# A nanobody against an ArsR-type helix-turn-helix domain

An arginine stands out from one helix of this site, offering a positive charge at its tip and a long stem that can make hydrophobic contact. Alanines and leucines lie nearby. The target is an HTH ArsR-type domain-containing protein from unclassified Spirochaetota, and the binder is a 121-residue nanobody. All structures and outcomes here were predicted by computer, and none was tested experimentally.

Target sequence: MNREGGSLPNPSLEREIVLLHSRVCYGVADPKRVLMLYALEKGRLCVNELAAEVRLPQPAVSRHLRVLRERGLVRTERHGPTIYYSLGDHRLIEALNLLRAVLASRLAAERELAGPGRSGRPQRPKPRTRTRRRT

Starting nanobody: QVQLQESGGGLVQPGGSLRLSCAASGRISSYNDMSWFRQAPGKEREFVAVAISGSSTTFYADSVQGRFTVSRDDAKNTVYLQMNSLKPEDTAVYYCAILELTASGISLHYWGQGTQVTVSS

Here is the predicted structure of the unmutated complex.
């Protein structure tokens, strides 16, 4: 039946949230798709150019672009045999930038997320014990 | 591999100003965030400010809003923190950090060694 606080005064808001989730949130719920959106910020790209920019195989890029296009997050334009992709709405990049700022503000508070296992981090002390036999 | 070097710390009187710099060397993706954090003795490290690559978007901790300004020079891979109206509570080691966005879904974090800022009469 129902639980307590779930009442929204406006049912159309509830429908809007469902659409936002299924269209926009789902489209950006993959790091590869987010990076593709950033790659398109500077201008349109075809699949080959986008694949080179984000360093992914073309078949993977094509599959992700289809997810984005079906949700209106990118649009297509044909130029002869080549299809170019561009951002559907640049405000998506603005929103992502705000989310990156939120993430940055939380990193120190979530030390475990950025802890010793951070990728690219060199070994702490050199594993070798250099013996300085003194004297 | 990316190395970060902070500079510009020092001793300053309350109400004074300092400008911190952090230069990154090595290969860095153009999709990155450069941030400042600080840690006072006996306290947890806390966020100060962030500047987003390729954008004028910046974000500040409430405690420094209006007094500190973060900026970056992408040509030099350098982030700056202009600190004005300094207070004793700003005394801390200041660290710069870079977060890279990657297609693999792993965020890469790089941290500097830190620079001491002391606000005292």
């Amino acid at each position: 039946m129902n639980r307590e606080g779930g009442s929204l005064p406006n049912p159309s808001l509830e429908r809007e949230i469902v659409l936002l989730h299924s269209r926009v949130c789902y489209g950006v719920a993959d790091p590869k798709r987010v990076l593709m959106l950033y790659a398109l910020e500077k201008g349109r790209l075809c699949v080959n150019e986008l694949a080179a920019e984000v360093r992914l195989p073309q078949p993977a890029v094509s599959r992700h672009l289809r997810v984005l296009r079906e949700r209106g997050l990118v649009r297509t334009e044909r130029h002869g045999p080549t299809i170019y992709y561009s951002l559907g709405d640049h405000r998506l990049i603005e929103a992502l930038n705000l989310l990156r700022a939120v993430l940055a503000s939380r990193l120190a508070a979530e030390r475990e997320l950025a802890g010793p296992g951070r990728s690219g981090r060199p070994q702490r002390p050199k594993p070798r014990t250099r013996t300085r036999r003194r004297t | 591999q990316v190395q970060l070097q902070e500079s510009g710390g020092g001793l300053v009187q309350p109400g004074g100003s300092l400008r911190l710099s952090c230069a990154a060397s090595g290969r860095i993706s153009s999709y990155n965030d450069m941030s400042w954090f600080r840690q006072a003795p006996g306290k947890e490290r806390e966020f100060v400010a962030v500047a987003i690559s390729g954008s004028s978007t910046t974000f500040y901790a409430d405690s420094v809003q209006g007094r500190f300004t973060v900026s970056r020079d992408d040509a030099k891979n350098t982030v700056y923190l202009q600190m004005n109206s300094l207070k004793p509570e700003d005394t801390a080691v200041y660290y710069c950090a870079i977060l890279e966005l990657t297609a693999s879904g792993i965020s890469l974090h790089y941290w500097g060694q830190g620079t001491q800022v002391t606000v005292s009469s």

Numbering runs sequentially along each chain, without an antibody scheme. Each step made replacements in the parent, meaning the best design up to that point.

## Around the target's Arg100

Step 1 was D33I+S56D. The binder's Asp33, in CDR1, formed a salt bridge with the target's Arg100, while Ser56, in CDR2, had no consistent partner. The pair seemed to hurt predicted binding severely, and no reliable binding arrangement emerged. Isoleucine cannot pair with a charge, but the added aspartate may also have contributed.

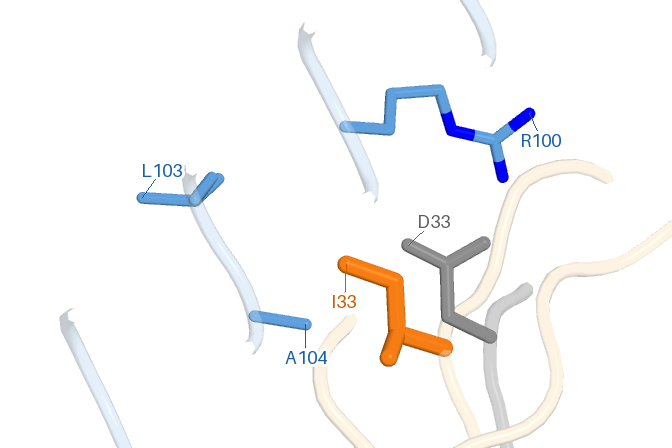
D33I beside the target's Arg100, Leu103 and Ala104, with the old side chain gray, the new one orange and target residues blue. Dashes in these pictures mark polar contacts in a single prediction; the text goes by what most predictions agree on, which may be fewer bonds.

Step 2 tried D33W alone, again replacing the salt-bridge partner of the target's Arg100. The predicted interface was far worse than the parent's, and the variant could not be placed with confidence. Tryptophan may have been too bulky to fit so close to the helix.

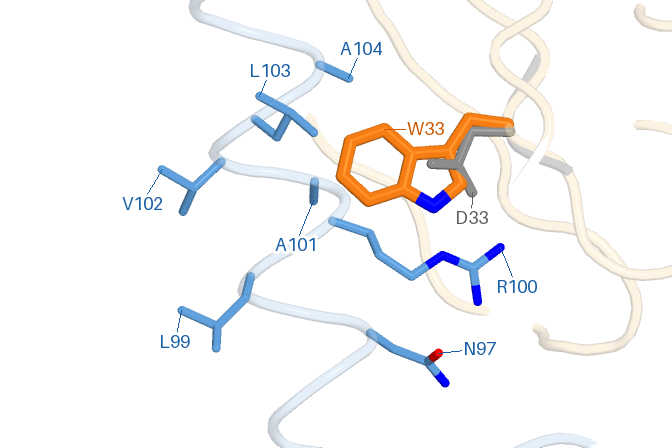
D33W laid onto the parent's pose, near the target's Arg100, Leu103 and Ala104.

Step 3 combined D33T+S55G, changing the same aspartate and a CDR2 serine that grazed the target's Asn97. This pair improved predicted binding and became the parent. Thr33 touched Arg100 lightly, and Gly55 had no regular contact. As the nanobody resettled, its Leu101 moved from the target's Arg100 to Leu35, and its His109 reached the target's Leu113. The salt bridge was thus dispensable here. A small polar residue may suit position 33, though neither replacement was tested alone.

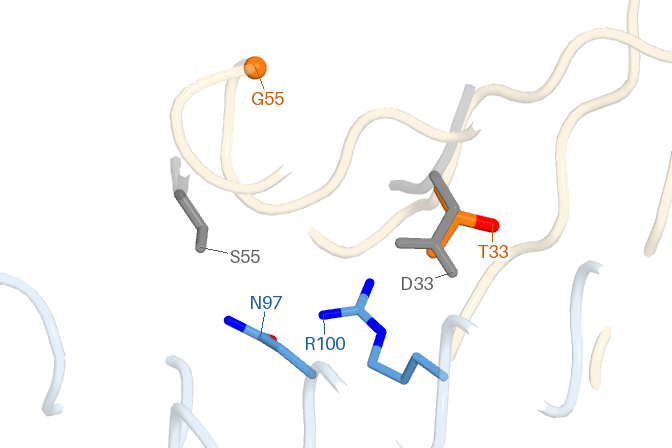
D33T+S55G with the target's Asn97 and Arg100.

Step 4 made three CDR2 replacements, S53A+T57S+F59M. Ser53 brushed the target's Arg100, Thr57 lay against Asn97 and hydrogen-bonded to it, and Phe59 covered Leu98 and Ala101. The set appeared unfavorable to predicted binding and was dropped. Ser57 preserved both interactions, but Ala53 had no steady partner and Met59 retained only Ala101. The binder's His109 also left Leu113. Reduced hydrophobic coverage is one plausible cause.

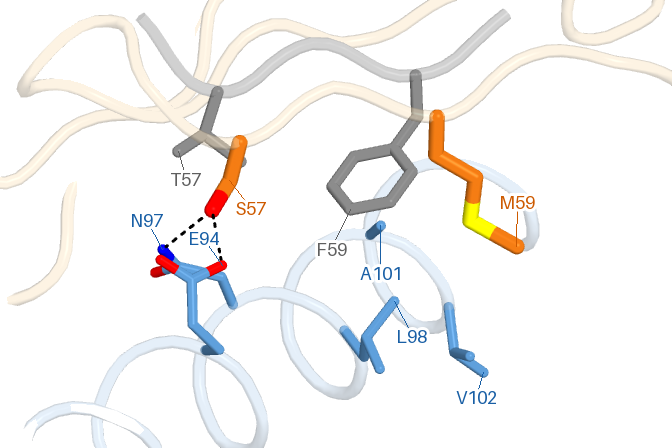
F59M and T57S beside the target's Asn97, Leu98 and Ala101.

Step 5 was S53Q, at the serine that just reached the target's Arg100. In this variant, predicted binding was stronger than in the parent, and it was carried forward. Gln53 hydrogen-bonded to Arg100. Glutamine is longer than serine, and its amide oxygen can accept a hydrogen bond from arginine, which probably explains the gain.

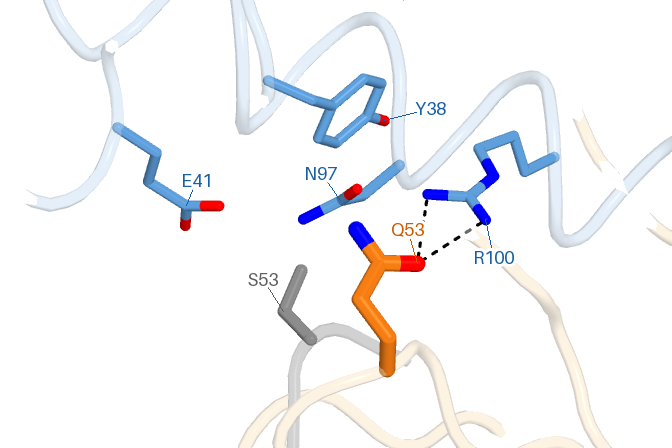
S53Q among the target's Tyr38, Glu41, Asn97 and Arg100.

## The nonpolar surfaces of the helices

Step 6 was Y31M in CDR1. Tyr31 rested against the target's Leu35, Tyr38, Ala39 and Glu53, and hydrogen-bonded to that glutamate. The replacement seemed to damage predicted binding badly, leaving no trustworthy model of the complex. Methionine is hydrophobic too, but it lacks the flat ring and hydroxyl that probably let tyrosine serve both nonpolar and charged neighbors.

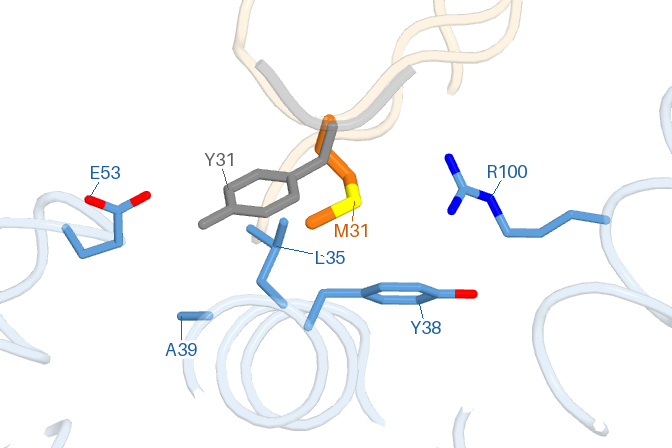
Y31M laid onto the parent's pose, near the target's Leu35, Tyr38, Ala39 and Glu53.

Step 7 was V50K, at a CDR2 valine seated against the target's Ala101 and Ala104. The computed interface was much poorer than the parent's, with no dependable placement. Alanines leave a flat, nonpolar stretch of helix that a partner can approach closely. Lysine probably brought too much length, along with a charge that is costly to bury.

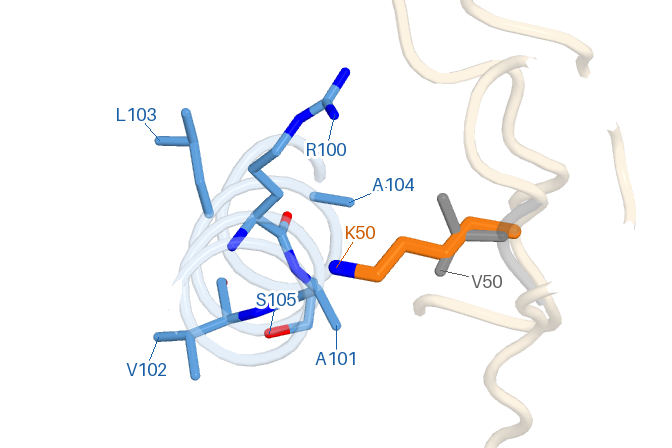
V50K laid onto the parent's pose, facing the target's Ala101 and Ala104.

Step 8 was L101E in CDR3, where leucine nestled against the target's Val34, Leu35 and Tyr38. It sharply impaired predicted binding, and no convincing complex formed. A carboxylate on this greasy patch would probably give up its water with little in return.

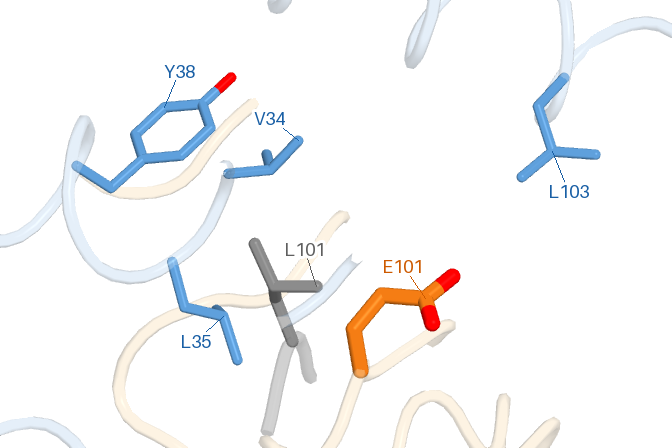
L101E with the target's Val34, Leu35 and Tyr38.

## CDR2 and CDR3 along the Asn97 to Leu107 helix

Step 9 combined T57S+G105N+H109P. Thr57 contacted the target's Asn97, Gly105 skimmed Pro31, and His109 leaned on Leu107 while hydrogen-bonding to Glu110. The combination appeared favorable to predicted binding and became the parent. Ser57 stayed against Asn97, Asn105 had no fixed partner, and Pro109 kept Leu107 without the hydrogen bond. The nanobody shifted, bringing its framework Trp111 onto the target's Ala108. Proline may have stiffened the end of CDR3 helpfully, but the credit belongs to the set.

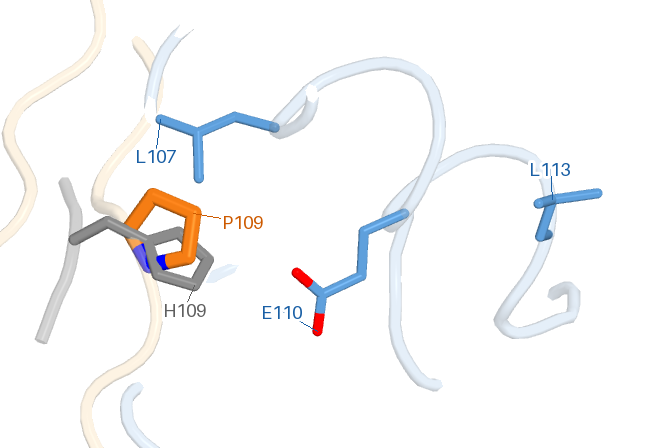
H109P near the target's Leu107, Glu110 and Leu113.

Step 10 was Q53Y, replacing the glutamine that hydrogen-bonded to the target's Arg100. The variant's predicted binding was far weaker than the parent's. Tyr53 made only glancing contact with the target's Tyr38, Lys42 and Arg100. The binder moved, and its Tyr31 stopped resting against the target's Glu53. A rigid ring apparently could not reproduce the amide's reach and geometry.

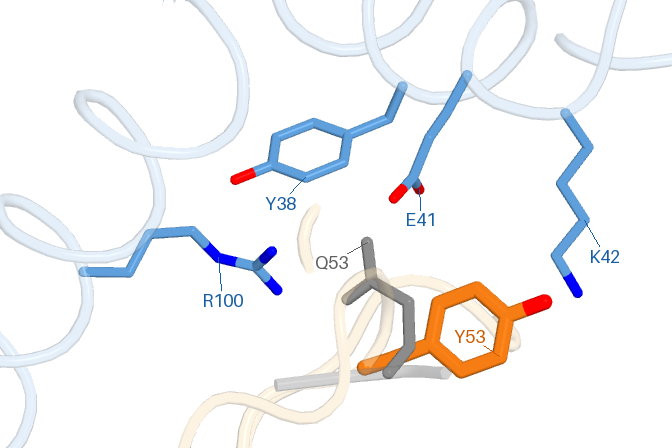
Q53Y among the target's Tyr38, Lys42 and Arg100.

Step 11 paired Q53R+S57T, changing that same glutamine and the serine beside the target's Asn97. Together they seemed to hurt predicted binding greatly. Arg53 hardly reached Arg100, although Thr57 added a hydrogen bond to Asn97. In the altered pose, the binder's Ile52 gained the target's Ala101, but its Tyr31, Phe59 and Trp111 lost close contact with Glu53, Asn97 and Ala108, respectively. Repulsion between the arginines is a likely cause, since earlier parents had tolerated Thr57.

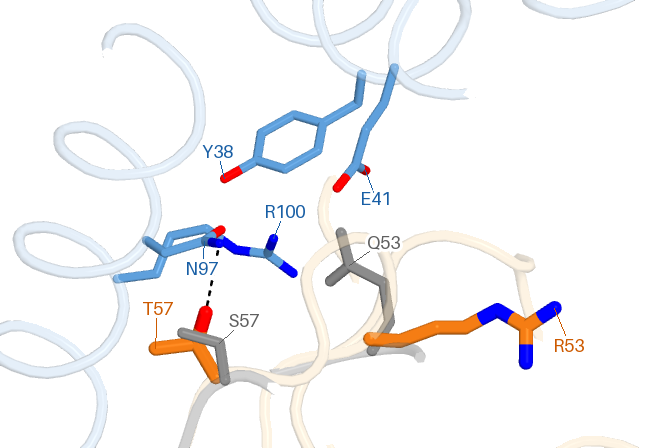
Q53R+S57T with the target's Tyr38, Glu41, Asn97 and Arg100.

Step 12 was I52N+L108R. Ile52, in CDR2, lay across the target's Asn97 and Arg100, and Leu108, in CDR3, lay against Arg118. The modelled interface was considerably worse than the parent's. Asn52 hydrogen-bonded to Asn97 but lost the packing, and Arg108 only grazed Arg118. The binder tilted or slid enough for its Trp111 to leave the target's Leu107 and Ala108. Lost nonpolar contact, repulsion between like charges, or both could be responsible.

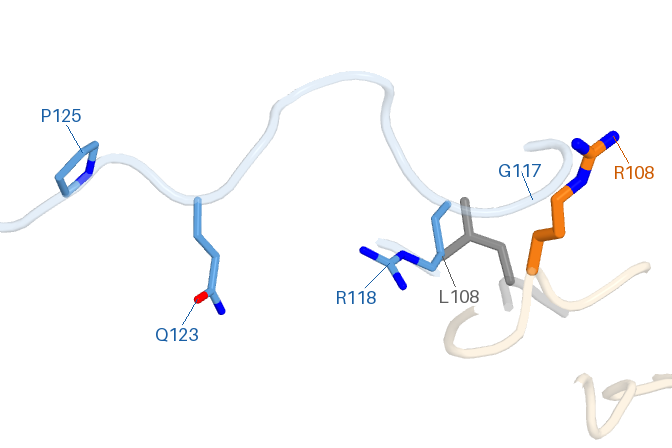
L108R near the target's Gly117, Arg118 and Gln123.

Step 13 was S35D+F59I. Ser35, in CDR1, lightly touched the target's Ala104, and Phe59 spanned Asn97, Leu98 and Ala101. The pair greatly impaired predicted binding, and no credible pose was found. Aspartate may have been buried without a partner, while isoleucine offers less surface than phenylalanine. Both replacements tried for Phe59 fared poorly, but each came with other changes.

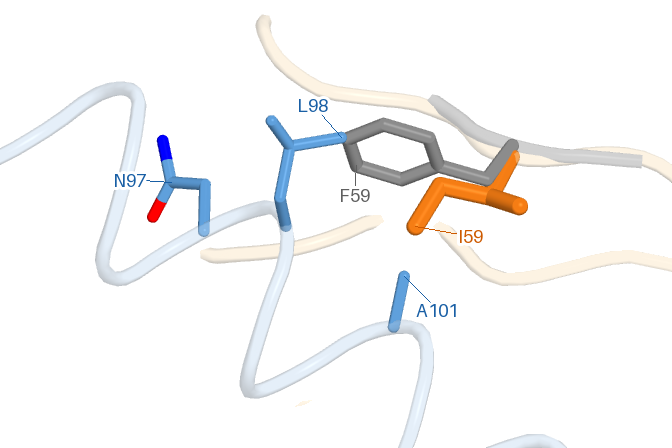
F59I laid onto the parent's pose, beside the target's Asn97, Leu98 and Ala101.

Step 14, G55S+S57T+P109H, restored three starting residues. Gly55 had no steady contact, Ser57 touched the target's Asn97, and Pro109 sat on Leu107. The set appeared highly unfavorable to predicted binding. Ser55 hydrogen-bonded to Asn97, and Thr57 kept its contact there. His109 held Leu107 and reached the target's Gln123, forming a backbone hydrogen bond, while the binder's Trp111 gained Gly117. However, the rearrangement broke the hydrogen bond from Gln53 to the target's Arg100 and loosened the binder's Tyr31 from Glu53 and its Arg45 from Ala108. The new peripheral contacts probably could not repay these losses.

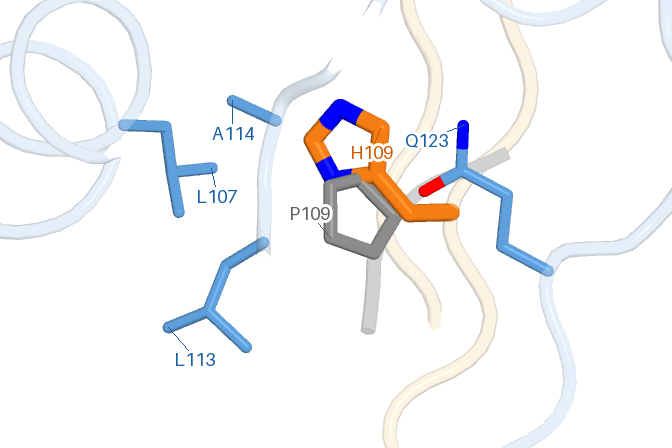
P109H with the target's Leu107, Leu113 and Gln123.

## The CDR3 rim

Step 15 was T102Q+S104R. Both old residues brushed the target's Pro31, and Thr102 also brushed Leu35. Predicted binding was about as strong as in the parent, which was retained. Gln102 still grazed Pro31, and Arg104 hydrogen-bonded to the backbone of the target's Arg55. With a change in pose, the binder's Ala103 met the target's Lys32. Such edge contacts may add little because water competes for them.

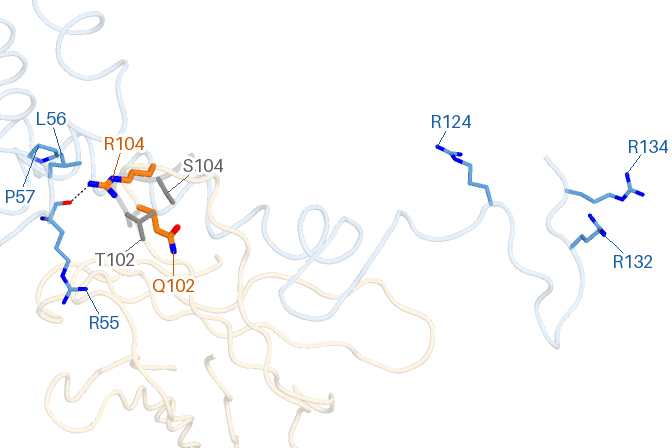
T102Q+S104R near the target's Arg55, Leu56 and Pro57.

Step 16 combined E100W+S104V+Y110E in CDR3. Glu100 and Tyr110 had no lasting target contacts, and Ser104 just touched the target's Pro31. The replacements seemed to hurt predicted binding severely and were discarded. None of the new residues found a steady partner. The binder shifted, its Gln53 losing the hydrogen bond to the target's Arg100 and its Leu101 leaving Val34. Local contacts do not explain this, though a change in loop shape might.

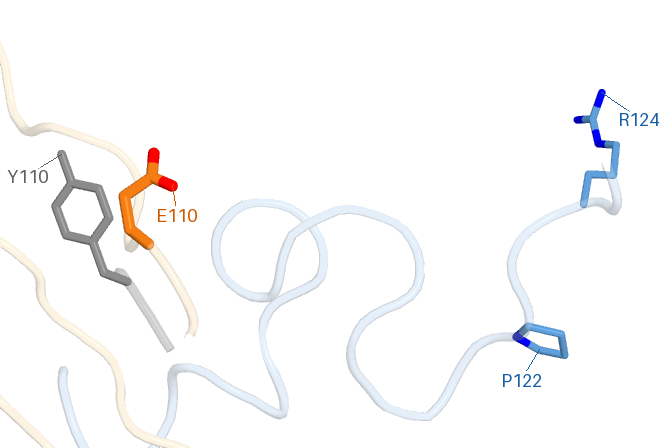
Y110E near the target's Pro122 and Arg124.

## The whole interface

The best design came from step 9 and carried D33T+S53Q+S55G+T57S+G105N+H109P. Its interface was confidently modelled, and its predicted binding was far better than that of the starting nanobody.

Final nanobody: QVQLQESGGGLVQPGGSLRLSCAASGRISSYNTMSWFRQAPGKEREFVAVAIQGGSSTFYADSVQGRFTVSRDDAKNTVYLQMNSLKPEDTAVYYCAILELTASNISLPYWGQGTQVTVSS

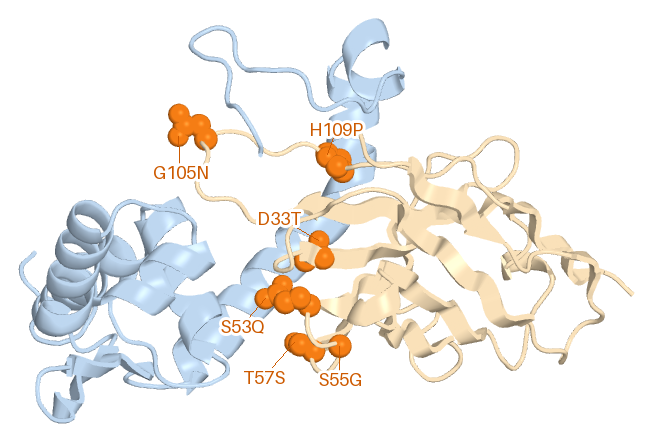
The final complex, with the target pale blue, the binder pale orange and the side chains that differ from the start as orange spheres.

The predictions favor a binder that surrounds the target's Arg100 with neutral partners: a glutamine at 53 for hydrogen bonding, the backbone of Asn32, a small threonine at 33 and a nonpolar isoleucine at 52. On the patch around the target's Leu35 and Tyr38, they favor leucine at 101 and tyrosine at 31, which also hydrogen-bonds to the target's Glu53.

Along the helix from the target's Asn97 to Ala108, they favor hydrophobic coverage, with a compact valine at 50 and probably an aromatic ring at 59. The binder's Leu99, Pro109 and framework Phe37, Phe47 and Trp111 extended that surface, although their individual contributions were not isolated.

The predictions argue against charges at binder positions 50 and 101, tryptophan at 33, tyrosine at 53 and, less certainly, arginines facing the target's own. They also discourage gaining rim contacts at the expense of central ones, or assuming that a CDR3 residue can be freely changed because it does not touch the target.